Side-chain changes in a minibinder against aminoglycoside N(6')-acetyltransferase type 1

The target is aminoglycoside N(6')-acetyltransferase type 1, a bacterial enzyme that inactivates aminoglycoside antibiotics.

Target sequence: MGDEPLKIRYVMEADKANWLALRQELWPETPPQEHEAEIHAYFSMPDLATFVAIADNGDMLGFLEAGLRSYGEGCASHPVAYVEGWYVLPSHRRQGVGRRLMDAAEEWALDRGLREIGSDMLVNNEISLKAHAALGYTEVERLIHVVKKIDSA

Starting binder, 92 residues: GRVRWKIESLRIKGSGRDGPRIVDAILVPADGSSDEAVALQVEAPREDAPAVLARVRELVAAAGESTAQEVADLLREIKRENPQYRVKVIVE

Much of the target's site is made of loops. It includes many acidic residues (E29, E34, E38, D47, E84, D120), a stretch from L68 to Y71 that offers backbone hydrogen bonds, and the rings of W27, H78 and P79.

All structures and binding effects here, however plausible, are computed rather than measured. Each candidate is built on and compared with the reference, the best design so far, which is initially the starting binder.

1. Binder R11, in the first strand, rests against target M45. What does R11L do?

Result: Predicted affinity falls, and the reference stays. The model cannot place this candidate reliably. Leucine could suit a methionine neighbor, so arginine's reach or its charge near target D47 may be what is missed.

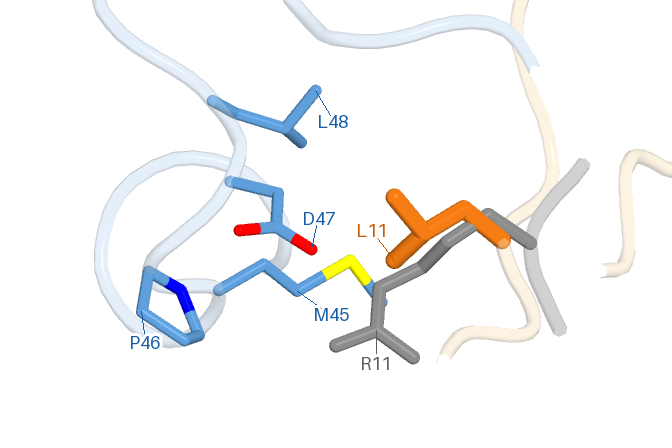
R11L beside target M45, D47 and L48, with the old side chain gray, the new one orange and target residues blue. Each close-up shows one of several predicted models, with close polar atoms joined by dashes; the description keeps to bonds found in a majority of the models.

2. Binder K13 forms a salt bridge with target D47 and a hydrogen bond to the L68 backbone. In the binder's third strand, A39 touches target S70, while Q41 lies against target Y71 and bonds to its backbone. How do K13V, A39W and Q41E fare together?

Result: The candidate underperforms in silico and is set aside, with no dependable pose. Removing a positive charge and adding a negative one plausibly suits an acidic site poorly, but no single change can be blamed.

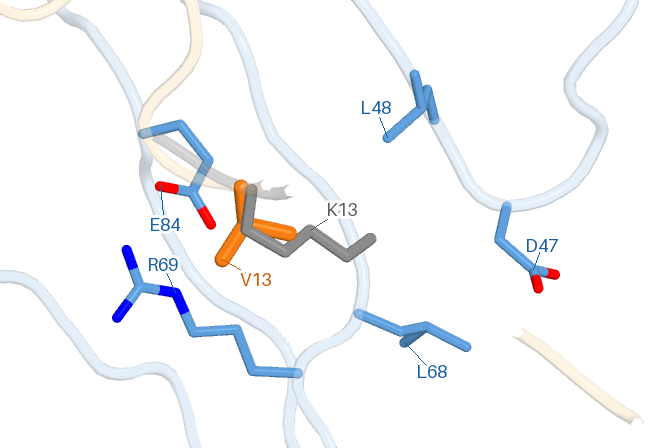
K13V with target D47, L68, R69 and E84.

3. In the binder's second strand, I22 grazes target R69, while D24 contacts R69 and hydrogen-bonds to both the side chain and backbone of target S70. What happens when I22W and D24N are combined with Q41Y, at the position facing target Y71?

Result: Predicted binding is greatly reduced, and the reference stands. No clear binding arrangement emerges. All three changes face one short target segment, and this candidate cannot separate their effects.

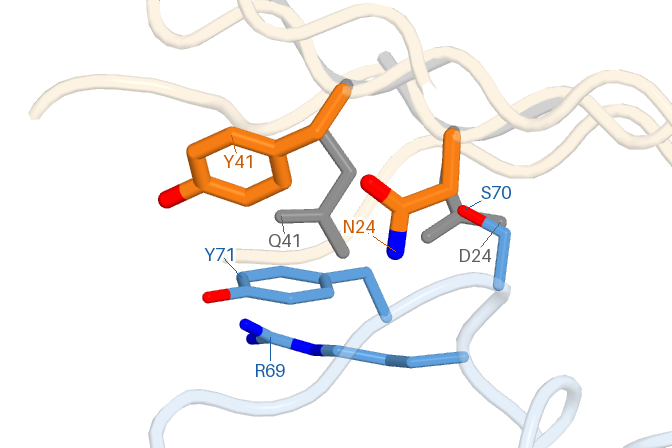
D24N and Q41Y, laid onto the reference pose, with target R69, S70 and Y71.

4. The backbone of binder loop residue G16 hydrogen-bonds to target T30 and E38. On the binder's strands, I26 touches target S70 and P79, and E92 touches target H78. What follows from G16A, I26L and E92H?

Result: Predicted affinity rises, and this becomes the reference. A16 now sits against target D120 and M121, while L26 and H92 keep their predecessors' partners. Binder G14 and A25 gain backbone hydrogen bonds to target R69 and S70, and K13 meets target E84. Binder R17 loses its contacts with target W27 and T30, and R21 its bridge to E34. The binder may be settling closer along the target's 68–71 stretch, though the credit belongs to the changes as a group.

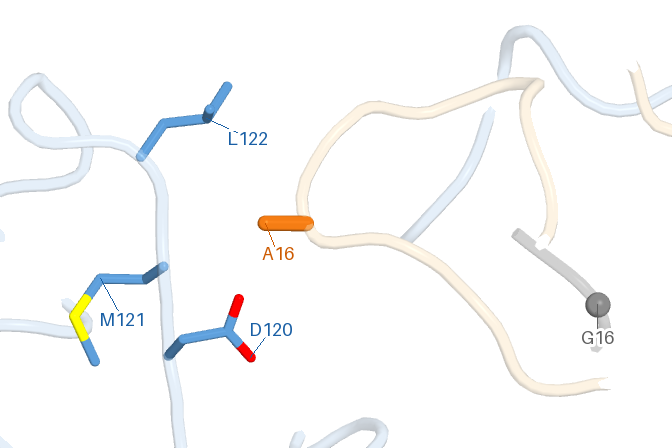
G16A with target D120, M121 and L122, the earlier binder laid onto the candidate's pose.

5. Binder I22 still makes only glancing contact with target R69. What does I22W do alone?

Result: This candidate is expected to be a much weaker binder and is dropped. With no trustworthy pose, contacts cannot explain why. The large indole may not fit where isoleucine does.

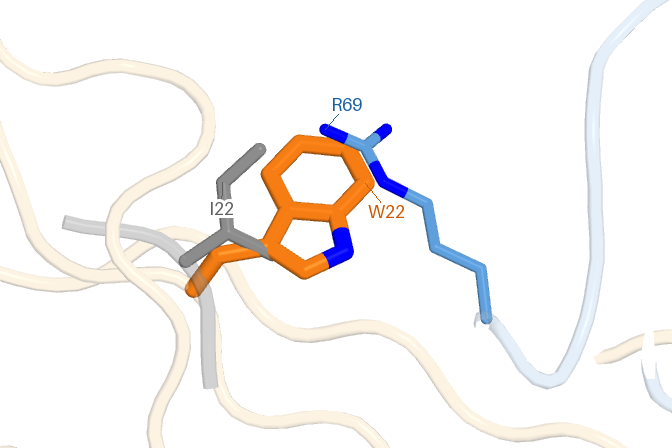
I22W next to target R69.

6. Binder R21 forms a salt bridge with target E38, L40 brushes target S70, and R86 leans on target H145. How does the combination R21H, L40E and R86L compare?

Result: It is far less likely to bind, by the model, which finds no convincing placement. The reference is retained. Losing two arginines and adding a glutamate probably works against the acidic surface, although the individual effects are unknown.

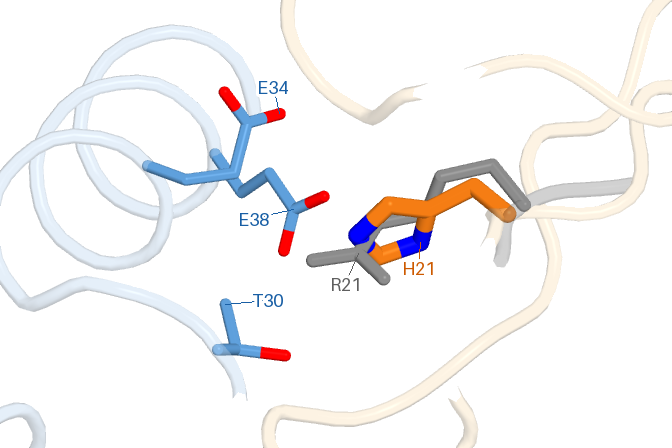
R21H, laid onto the reference pose, with target T30, E34 and E38.

7. H92, the binder's last residue, lies against target H78. What is the effect of H92R?

Result: Predicted affinity falls sharply, so H92 stays. The pose is uncertain. Both glutamate and histidine can contact target H78 from here, so arginine's length or charge may be the difficulty.

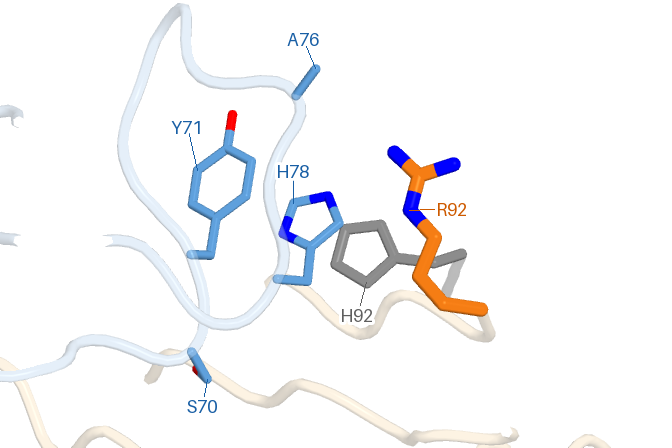
H92R among target S70, Y71, A76 and H78.

8. Binder G14, in the first strand, contributes a backbone hydrogen bond to target R69. What does G14R do?

Result: The candidate outperforms the reference in silico by a wide margin and replaces it. R14 keeps the backbone bond and adds a salt bridge to target E38, a hydrogen bond to T30 and contact with W27. Arginine appears to fill unused space with complementary chemistry, outweighing the nearby positive charge of target R23.

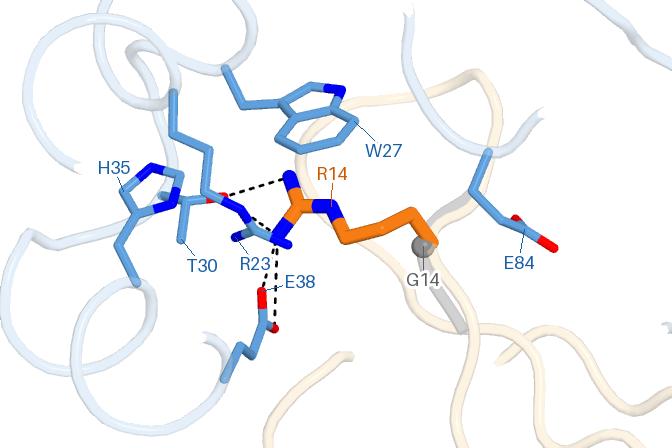
G14R with target R23, W27, T30 and E38.

9. Binder loop residue D35 skims target H78, A39 touches target S70, and I90, in the fourth strand, rests on target Y71. What comes of D35S, A39K and I90L?

Result: Predicted binding is strongly reduced, and none is kept. S35 has no lasting target contact, K39 reaches target S70, Y71 and H78, and L90 still meets Y71. Binder L26 loses contact with target H78, and H92 loses a hydrogen bond to the S70 backbone. Lysine might crowd these neighbors, but its role is not isolated.

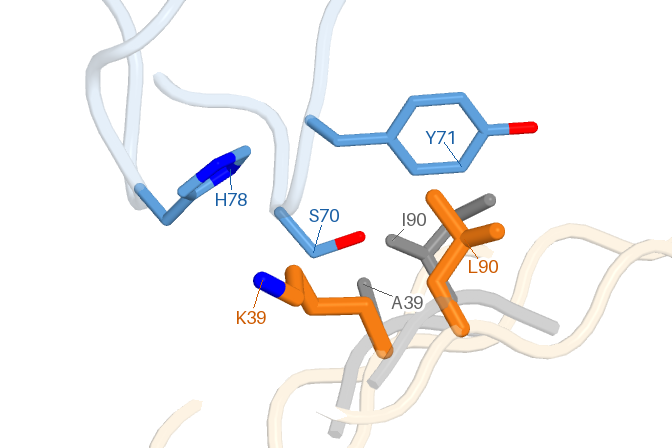
A39K and I90L with target S70, Y71 and H78.

10. Binder I90 presents a branched hydrocarbon to target Y71. What if I90V shortens it by one carbon?

Result: Predicted binding is essentially unchanged, and the reference keeps I90. Valine still touches the ring, suggesting that the extra carbon adds little.

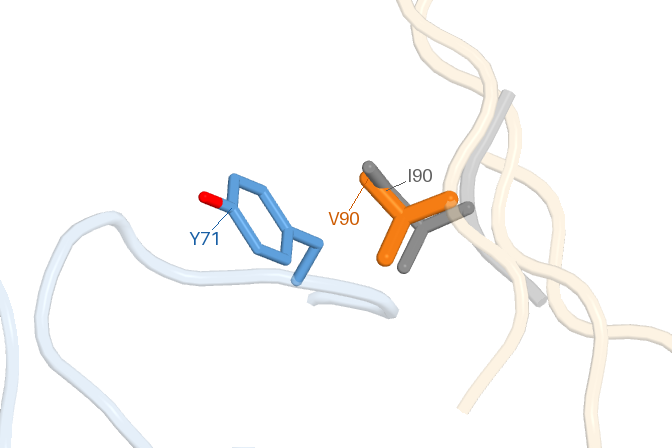
I90V beside target Y71.

11. At the same contact with target Y71, how does the binder change I90T fare?

Result: A weaker binder is expected, so I90 again remains. T90 touches Y71, but binder H92 loses its bond to the target S70 backbone. Threonine is shaped much like valine, which points to its polar hydroxyl as the likely cost.

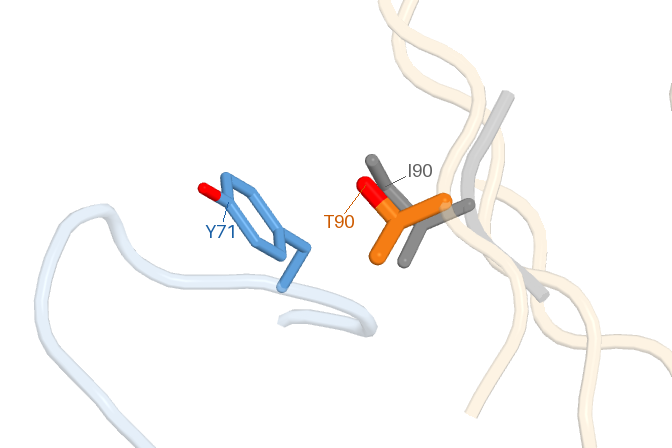
I90T beside target Y71.

12. Binder L26 now contacts target S70, H78 and P79. What happens when L26I restores the starting residue?

Result: Predicted affinity falls, and leucine stays. I26 reaches target S70 and P79 but not H78, and binder H92 loses its bond to the S70 backbone. Leucine branches farther from the main chain, which seems to fit this corner better.

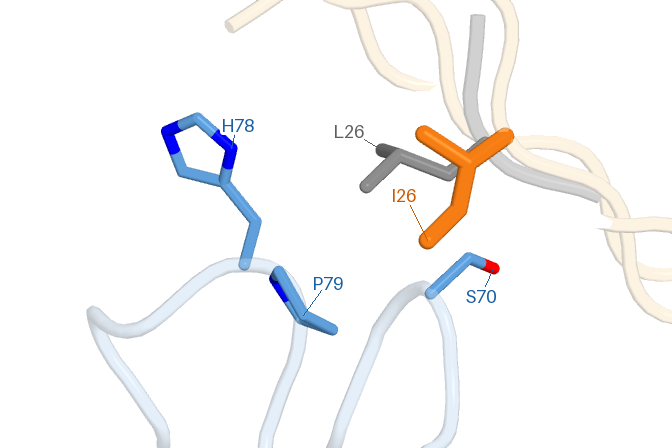
L26I with target S70, H78 and P79.

13. Binder D24 lies against target R69 and S70, bonding to the serine's hydroxyl and backbone. What does D24N do alone?

Result: By the model, the candidate is much less likely to bind, and D24 is retained. No reliable pose is found. Asparagine has nearly the same shape, so the charge near target R69, or having both oxygens available to accept hydrogen bonds, probably matters.

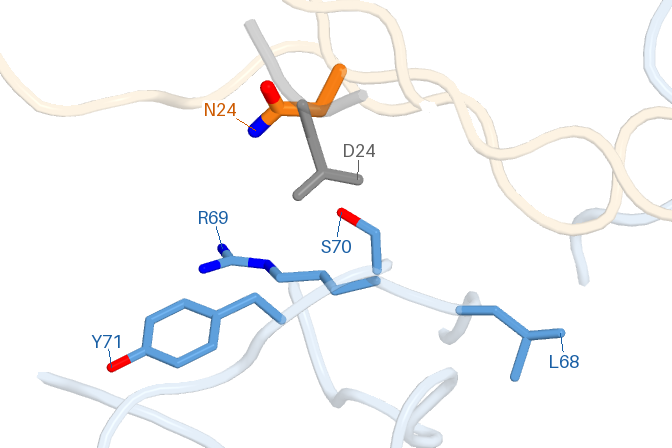
D24N with target L68, R69, S70 and Y71.

14. Binder Q41 lies along target Y71 and hydrogen-bonds to its backbone. What does Q41Y do alone?

Result: It underperforms heavily in silico, leaving the reference in place. Y41 loses the contacts with target Y71 and only brushes R69. The rigid ring apparently cannot reproduce the backbone bond made by glutamine's flexible amide. Each change in candidate 3 has now lowered predicted binding separately, on later references.

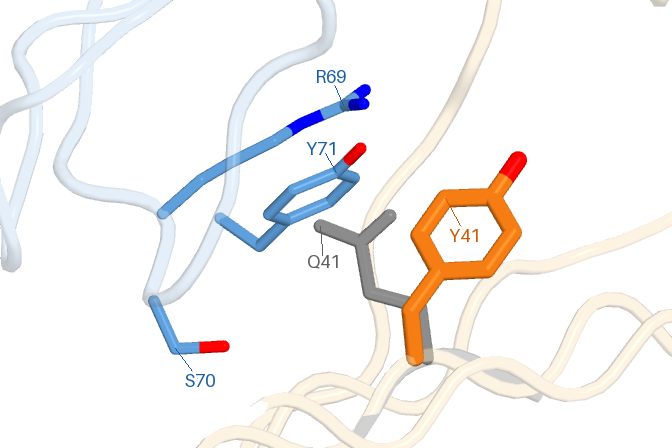
Q41Y with target R69, S70 and Y71.

15. Binder loop residue D18 touches target W27 and E29 and hydrogen-bonds to T30 and the E29 backbone, with its negative charge close to that of E29. What is the effect of D18P?

Result: Predicted binding is improved, and the change is kept. P18 retains only contact with target E29. Binder K13 gains contact with target R69 and a salt bridge to E84, while R21 loses its bridge to target E38. Relief of charge repulsion and a stiffer loop may together outweigh the lost bonds.

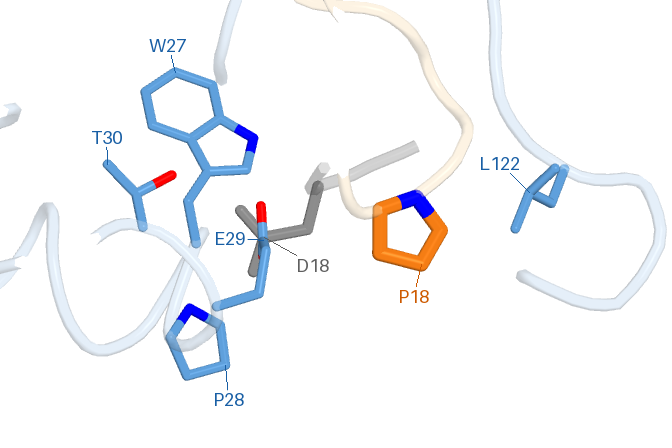
D18P with target W27, P28, E29 and T30.

The best design overall is candidate 15, which carries G14R, G16A, D18P, I26L and E92H. Its interface is modelled with confidence, and it is expected to be a much stronger binder than the starting design.

Final sequence: GRVRWKIESLRIKRSARPGPRIVDALLVPADGSSDEAVALQVEAPREDAPAVLARVRELVAAAGESTAQEVADLLREIKRENPQYRVKVIVH

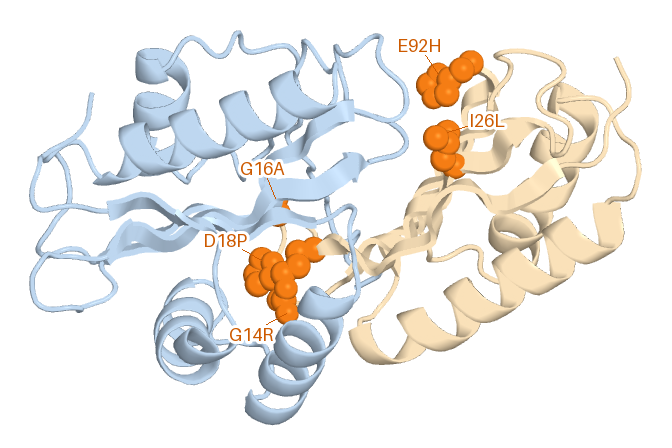
The final complex, with the target pale blue, the binder pale orange and side chains that differ from the start as orange spheres.

The predictions favor a binder that hydrogen-bonds closely to the target's 68–71 stretch, using aspartate at binder position 24 and glutamine at 41. Around these, they favor leucine at 26 and histidine at 92 against target H78, and isoleucine or valine at 90 against target Y71. Toward the target's acidic residues, they favor arginine at binder positions 11 and, especially, 14. Binder K13 and R21 also form salt bridges there, though neither is changed alone. In the binder loop, proline is preferred to aspartate at 18, and alanine at 16 belongs to a favorable group of changes.

The predictions disfavor tryptophan at binder position 22, tyrosine at 41, asparagine at 24, threonine at 90 and combinations that strip away positive residues facing the acidic patch. Positive charge is not favored everywhere, however: arginine raises predicted affinity at 14, where it has an acidic partner, and lowers it at 92.